# Reshaping a nanobody's loops against a carrier domain

The target is a carrier domain-containing protein from Flavobacteriaceae.

Target sequence: MEITEKNLKEILKKSYHGDLDEIEMTSELSQIVDSLDMLDFYMHLEETYEIQIPDEDVDKLKTFQDVKQYIEEKLN

Starting nanobody (the binder), numbered sequentially along the chain: QVQLQESGGGLVQAGGSLRLSCAASGRTDSIKVMGWFRQAPGKEREFVAAVVSSWGFTYNADSVKGRFTISRDNAKNTVSLQMNSLKPEDTAVYYCAADDSARRLVENAEYWGQGTQVTVSS

Predicted starting complex, target first:
């Protein structure tokens, strides 16, 4: 299954209420989304894809492209 | 439906350490974030630290960074706060809190413990 920008925006929307159209696959999320909404985003990713994201992996997830690659590796 | 019980408070000299614990019981499957707040006499309750998920994403208030460490114990639904380099201004009642999101916990947590007193003497 391929994880798309649309899929990731739908998940981010559960906590982030700003303008999703300004976010691209390579956008640095921490510059746009505050830290509390990012924590909730990571939690929603775990729930949606039924995966575990250890705290040491969070620093690797700076863009939607990073998130897509990470989750696809976890799901194979 | 969720009960939170704090423990570990007490009297300690400045520079000392304490470890607080909070155990959640009841219908805990809706609890995804746990954290600590504190309230000193005459002041508003303030956020101290939170941990998201069992894998341990943490978030600390600036006033306690480097001195306090929140962690999840081996037992599920138990969270601890290790408080080092304690100062008299850390004196407060410390409350455990829980909710299903980090935003809700920080802004308007649904579940609260009864509090445990921490007193730091000079």
């Amino acid at each position: 299954m391929e994880i798309t920008e649309k899929n990731l925006k739908e998940i981010l929307k559960k906590s982030y209420h700003g303008d999703l159209d300004e976010i691209e696959m390579t956008s640095e999320l921490s510059q746009i989304v505050d830290s509390l909404d990012m924590l909730d985003f990571y939690m929603h990713l775990e729930e949606t894809y039924e995966i575990q994201i250890p705290d040491e992996d969070v620093d690797k997830l700076k863009t939607f492209q990073d998130v897509k690659q990470y989750i696809e590796e976890k799901l194979n | 439906q969720v009960q939170l019980q704090e423990s570990g408070g007490g009297l300690v000299q400045a520079g000392g350490s304490l470890r607080l614990s909070c155990a959640a019981s009841g219908r805990t499957d809706s609890i995804k974030v746990m954290g600590w707040f504190r309230q000193a006499p005459g002041k508003e309750r303030e956020f101290v630290a939170a941990v998201v998920s069992s894998w341990g994403f943490t978030y600390n208030a600036d006033s306690v960074k480097g001195r306090f460490t929140i962690s999840r114990d081996n037992a599920k639904n138990t969270v601890s706060l290790q408080m080092n380099s304690l100062k008299p201004e850390d004196t407060a009642v410390y409350y455990c809190a829980a909710d299903d999101s980090a935003r809700r916990l920080v802004e308007n947590a649904e579940y609260w413990g009864q509090g445990t007193q921490v007193t730091v003497s000079s």

Every structure and outcome here is computed, so a gain or loss reflects a prediction rather than a laboratory measurement.

## The CDR2 and CDR3 loops

Problem: How does the starting design respond to G56K+Y59F, both in CDR2?

Solution: The prediction is essentially unchanged, and the starting design stays. Binder K56 only grazes target D55, as glycine did, while F59 keeps tyrosine's contacts with target L36 and L39. The ring appears able to cover these leucines without its hydroxyl. Elsewhere, contacts come and go with no net benefit.

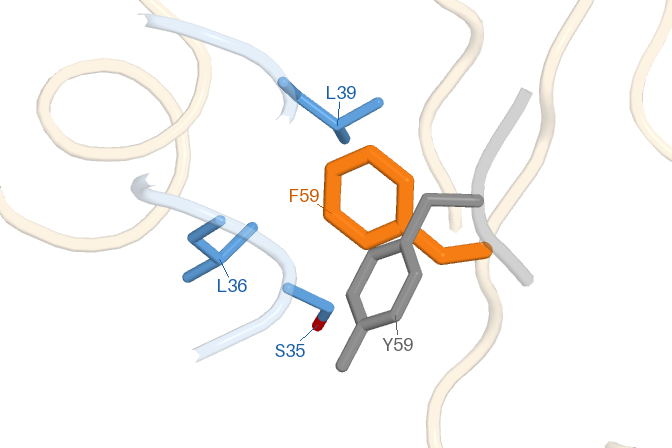
Y59F beside target S35, L36 and L39, with the old side chain gray, the new one orange and target residues blue. The close-ups each come from a single predicted structure, whose polar contacts are dashed; a bond that most other predictions lack is treated as absent in the text.

Problem: What happens with V52D+R103Y, which adds an acid to CDR2 and removes a positive charge from CDR3?

Solution: A large predicted loss follows, and the mutant cannot be placed reliably. Originally, binder V52 rests on target L39 and M43, a greasy surface ill suited to aspartate. Binder R103 forms salt bridges with target D34 and D37, which tyrosine cannot reproduce. Either substitution could be responsible.

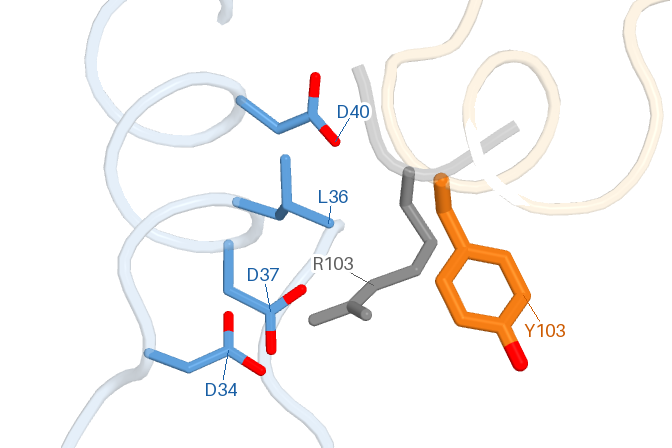
R103Y, laid onto the earlier design's pose, with target D34, L36, D37 and D40.

Problem: How does T58W+R103N fare, with a bulky ring in CDR2 and a short amide in CDR3?

Solution: This is a large predicted loss, with no trustworthy binding geometry. Binder T58 only brushes target D55 in the starting design, and tryptophan may not fit there. Asparagine lacks the reach and charge of binder R103. Both mutants lacking that arginine suffer, which suggests it matters, though each carries a second substitution.

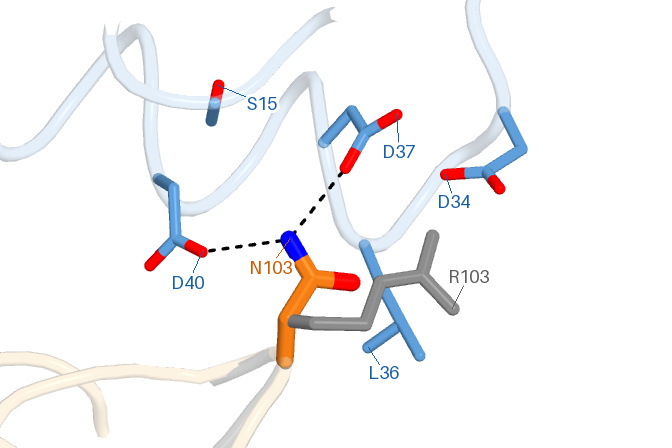
R103N with target S15, D34, L36, D37 and D40.

Problem: What does G56P+S101P do by putting a proline in each loop?

Solution: It produces a large predicted loss and leaves the complex uncertain. Binder G56 originally has only slight contact with target D55, as does binder S101 with target D40 and M43. Proline restricts the backbone and removes its hydrogen-bond donor, so altered loop shape is a plausible cause.

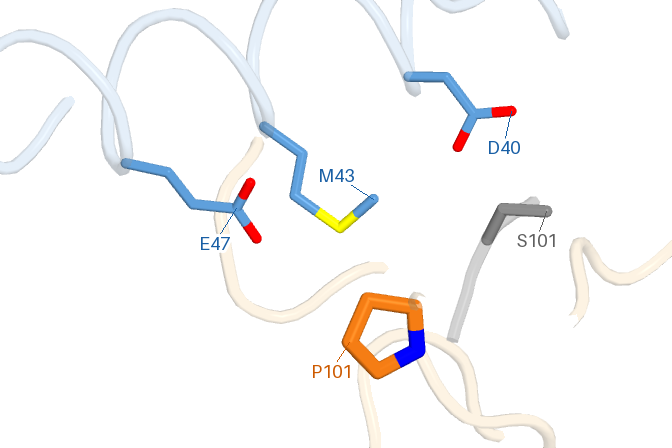
S101P, laid onto the earlier design's pose, with target D40, M43 and E47.

Problem: What about W55Y+S101D, a smaller aromatic in CDR2 and an acid in CDR3?

Solution: The pair gives a predicted loss. Binder Y55 still touches target E46 but gives up tryptophan's contact with Q52. Binder D101 presses against target D40, bringing two negative charges together. Repulsion is a reasonable suspect, although the two effects cannot be separated.

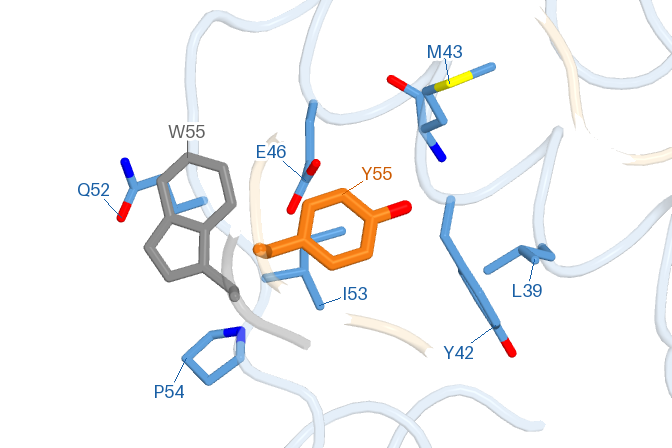
W55Y with target L39, Y42, M43, E46, Q52, I53 and P54.

Problem: How does F57I, exchanging a CDR2 ring for a branched chain, compare?

Solution: It brings a predicted gain and becomes the best design so far. Binder I57 keeps phenylalanine's contacts with target Y42, I53 and V58 but leaves L39 and D55. New hydrogen bonds link binder S53 to target E46 and the binder T58 backbone to target D55. A smaller hydrophobic side chain may let the loop settle against its polar partners.

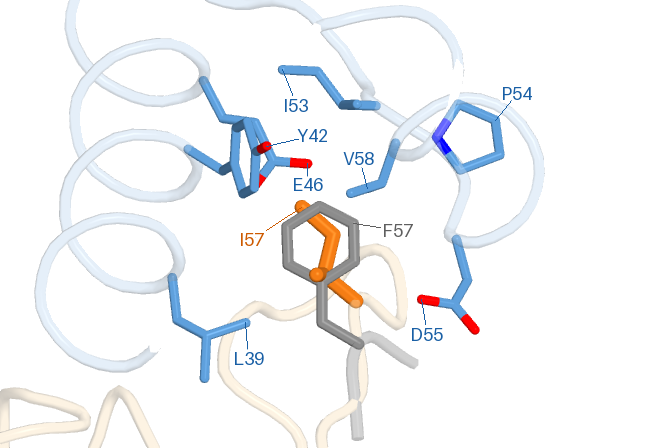
F57I with target L39, Y42, E46, I53, P54, D55 and V58.

## Around the target's D40 to E47 stretch

Problem: With I57 in place, what comes of S101M+N108G in CDR3?

Solution: The outcome is a predicted loss. Binder M101 reaches target S15 and D40, where serine made little contact, and binder position 108 has no lasting contact as either residue. The contacts do not explain the loss; glycine might loosen the loop, but that is a guess.

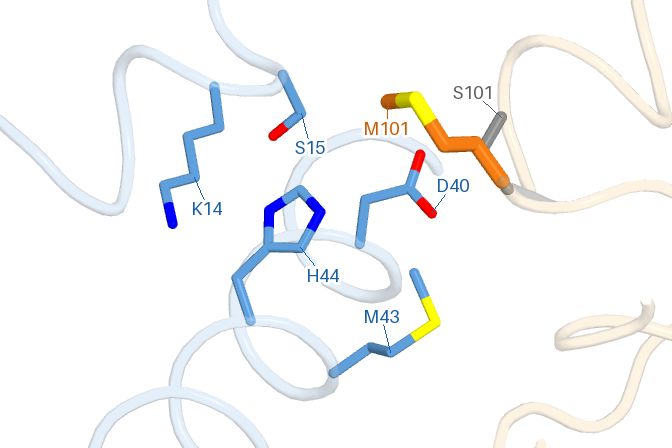
S101M with target K14, S15, D40, M43 and H44.

Problem: What is the effect of enlarging side chains in CDR1 and CDR3 with K32R+V106W?

Solution: The mutant shows a large predicted loss. Binder R32 keeps lysine's salt bridge to target E47 and contact with M43, adding a hydrogen bond to the M43 backbone. Binder W106 touches target L36, as valine did. However, CDR2 loses both hydrogen bonds that came with F57I, and binder I57 leaves target Y42. The added bulk may shift the whole nanobody.

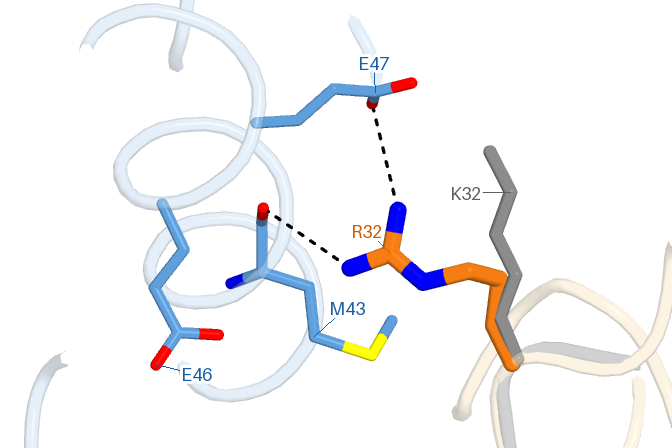
K32R with target M43, E46 and E47.

Problem: How does S53W, in CDR2, change the prediction?

Solution: On its own, it causes a predicted loss. Binder S53 donates a hydrogen bond to target E46, whereas tryptophan finds no consistent partner. Binder V33 picks up target M43, apparently too little to compensate. A small hydroxyl seems better suited to this acid than a large ring.

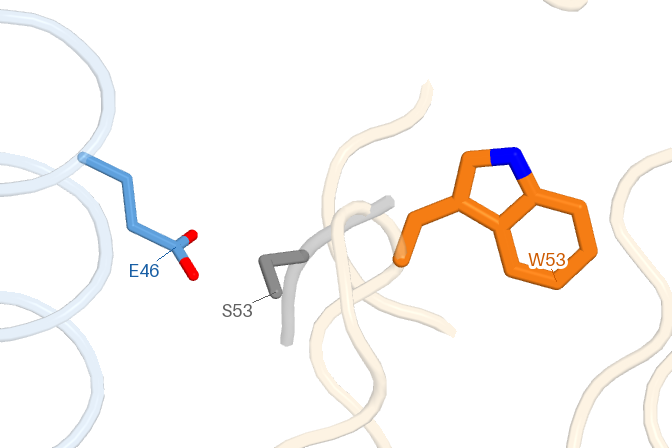
S53W beside target E46.

## CDR2 and the target's Y42 to V58 surface

Problem: What follows from W55G+I57L, which removes one CDR2 side chain and reshapes another?

Solution: A predicted gain makes this the best design so far. Binder G55 gives up tryptophan's contacts with target E46 and Q52. Binder L57 keeps target Y42 and I53 and trades V58 for L39, while the hydrogen bond to target E46 passes from binder S53 to S54. Glycine may ease the turn, or leucine may fit better; neither is isolated.

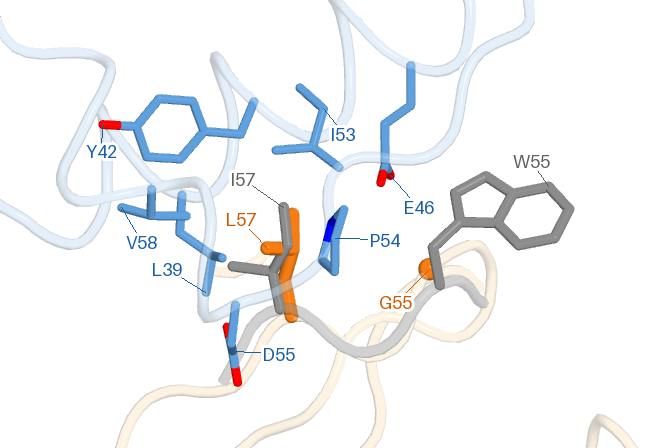
I57L and W55G with target L39, Y42, E46, I53, P54, D55 and V58.

Problem: Building on G55 and L57, how does G56D+S101D do with an acid in each loop?

Solution: It registers a predicted loss. Binder D56 forms a backbone-to-backbone hydrogen bond with target D55, which glycine only skimmed, but binder D101 again crowds the negative charge of target D40. Both mutants containing D101 lose ground, consistent with repulsion from this acidic surface.

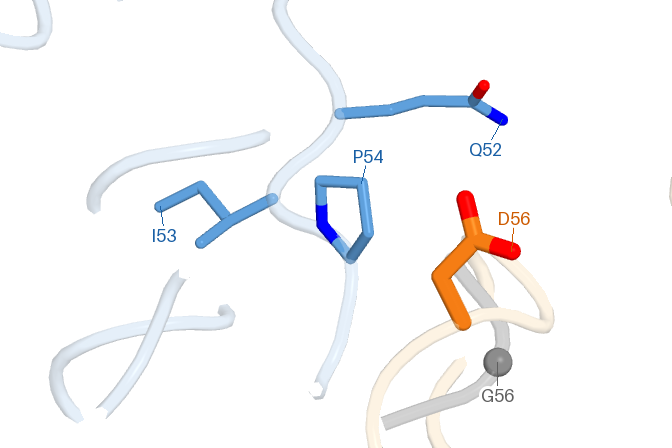
G56D with target Q52, I53 and P54.

Problem: What if S54V+L57H makes one CDR2 position greasier and another more polar?

Solution: The result is a large predicted loss. Binder V54 touches target E46 and Q52 but cannot make serine's hydrogen bond to E46. Binder H57 keeps target L39, reaches V58 and hydrogen-bonds to D55, yet abandons Y42 and I53. Binder T58 also loses its bonds to target D55. Each new side chain seems mismatched to the site its predecessor occupied.

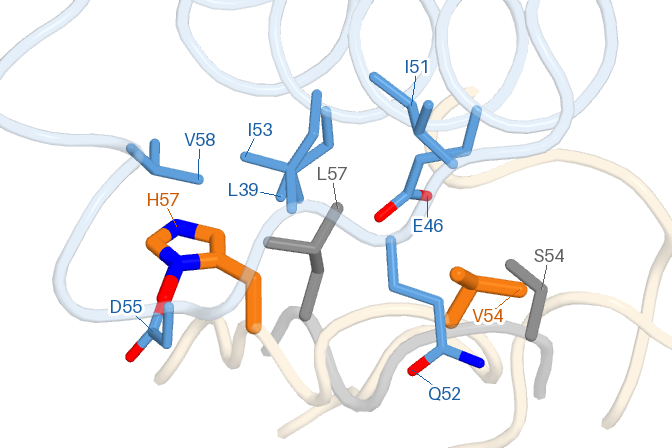
L57H and S54V with target L39, E46, I51, Q52, I53, D55 and V58.

Problem: Where does L57F+V106N land, restoring the CDR2 ring and putting an amide in CDR3?

Solution: It ends in a large predicted loss, without a dependable placement. In the best design so far, binder L57 nestles against target L39, Y42 and I53, and binder V106 covers target L36. Phenylalanine was less favorable than isoleucine earlier, and asparagine is a poor partner for leucine, so both may contribute.

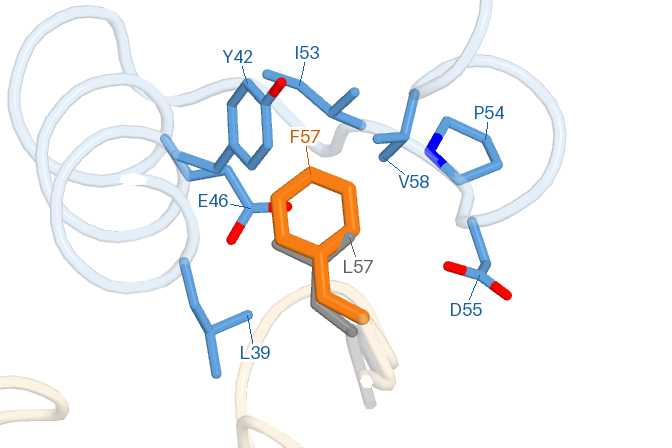
L57F with target L39, Y42, E46, I53, P54, D55 and V58.

Problem: What does L57M+D100S do, with a flexible chain in CDR2 and one less acid in CDR3?

Solution: The prediction holds about level, so neither substitution is kept. Binder M57 retains leucine's partners and adds target M43 and V58. Binder S100, like aspartate, hardly meets target M43. Methionine appears to be an acceptable occupant of this hydrophobic patch, but touching more residues need not mean a gain.

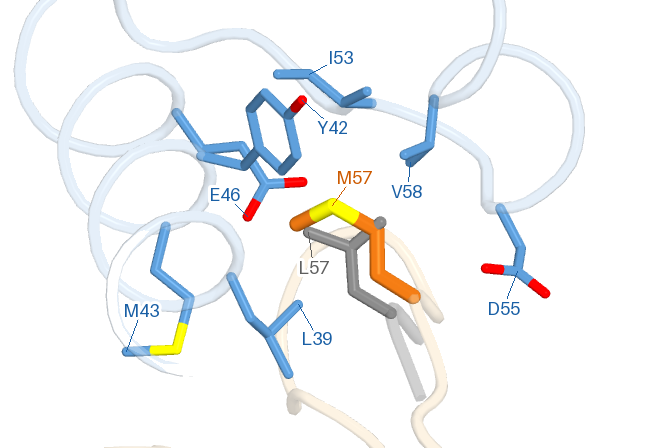
L57M with target L39, Y42, M43, E46, I53, D55 and V58.

Problem: How do the neighboring CDR2 substitutions G56R+L57I work together?

Solution: They yield a predicted loss. Binder R56 leans on and hydrogen-bonds to target Q52, and its backbone bonds to that of target D55. Binder I57 touches target L39, Y42 and I53, just as leucine did. These contacts offer no clear explanation, though losing glycine's flexibility could carry a cost.

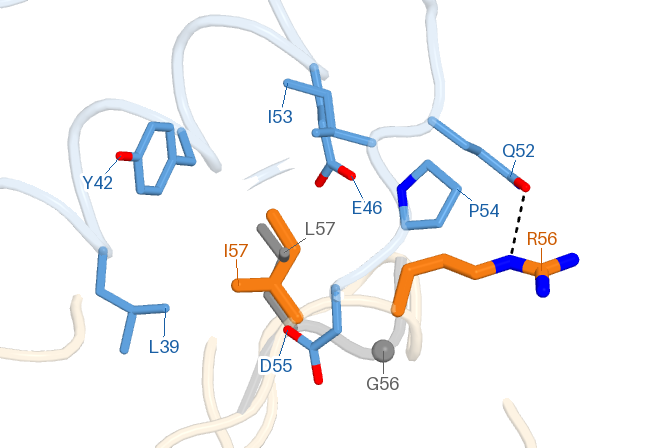
L57I and G56R with target L39, Y42, E46, Q52, I53, P54 and D55.

## The target's L36 to D40 face

Problem: What happens when Y59R replaces a CDR2 ring with a positive charge?

Solution: This single substitution is a predicted loss. In the best design so far, binder Y59 hydrogen-bonds to target S35 and lies against L36. Arginine bonds to the S35 backbone and touches L39 instead of L36. Since the earlier mutant with F59 held level, an aromatic ring over target L36 is probably what counts.

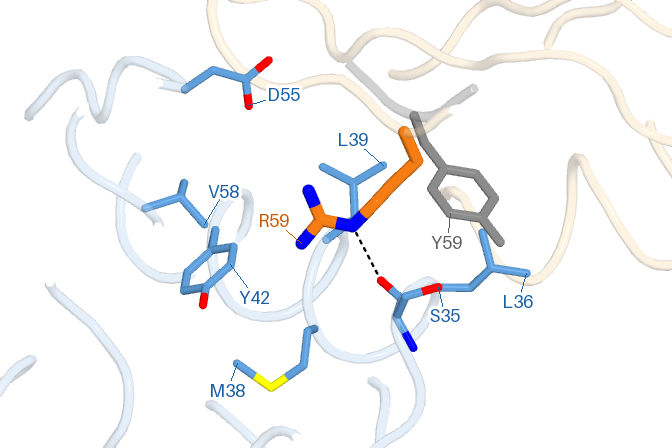
Y59R with target S35, L36, M38, L39, Y42, D55 and V58.

Problem: How does S101M+A102I fare, placing two larger hydrophobic residues side by side in CDR3?

Solution: The pair delivers a predicted gain and is kept. Binder M101 again reaches target S15 and D40. Binder I102 preserves alanine's contact with target L39 and backbone hydrogen bond to D40, and now rests against D40 too. Binder Y59 gains target L39 as binder V52 and L57 release it, and binder K32 leaves target M43. Fuller packing by CDR3 may explain the gain, but S101M also appeared in a losing mutant, so neither substitution earns sole credit.

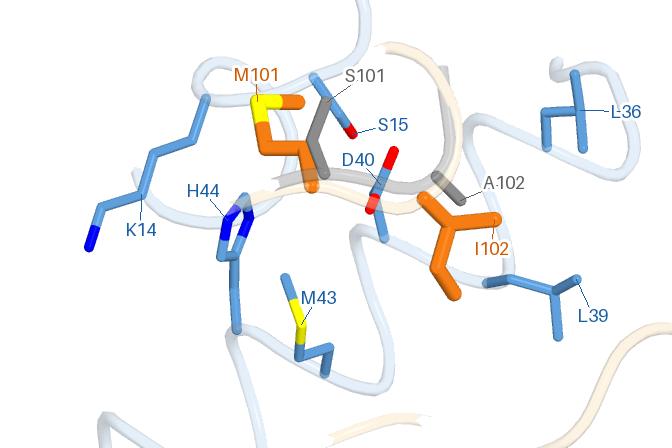
A102I and S101M with target K14, S15, L36, L39, D40, M43 and H44.

## What this target wants

The best design overall carries W55G+F57L+S101M+A102I. It is a large predicted gain over the start, with a confidently modelled interface.

Final sequence: QVQLQESGGGLVQAGGSLRLSCAASGRTDSIKVMGWFRQAPGKEREFVAAVVSSGGLTYNADSVKGRFTISRDNAKNTVSLQMNSLKPEDTAVYYCAADDMIRRLVENAEYWGQGTQVTVSS

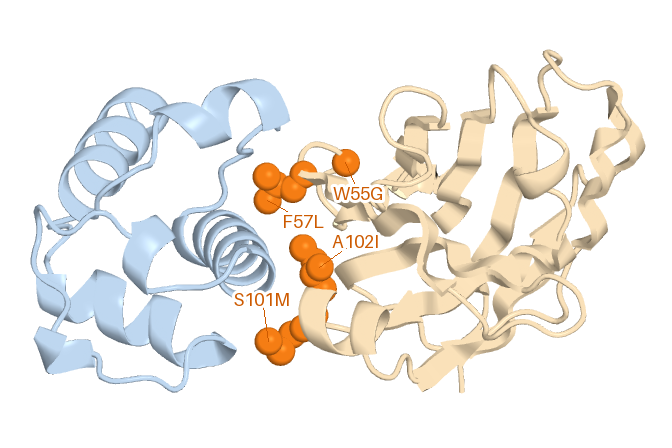
The final complex, with the target pale blue, the binder pale orange and side chains that differ from the start as orange spheres.

The predictions favor a hydrophobic center. Binder position 57 does best with a nonaromatic side chain such as leucine against target Y42 and I53. An aromatic at binder 59 covers target L36 and L39, helped by binder V106 and I102, while binder V33 and V52 meet target M43. Binder M101, favored alongside I102, extends the contact to target S15 and D40.

Around that center, the modelled interface answers the target's acids with positive charges and hydrogen bonds. Binder R103 pairs with target D34 and D37, and binder K32 with target E47. Small hydroxyls serve CDR2, with binder S54 bonding to target E46 and binder T58 to target D55. The binder backbone also holds target D55 through positions 56 and 58, and target D40 through 102 and 103. Binder 55 can be glycine.

The predictions argue against tryptophan at binder 53 and arginine at 59. Evidence from paired substitutions also cautions against an acid at 101, prolines at 56 and 101, polar residues at 52, 57 or 106, extra bulk at 32 and 106, and giving up R103.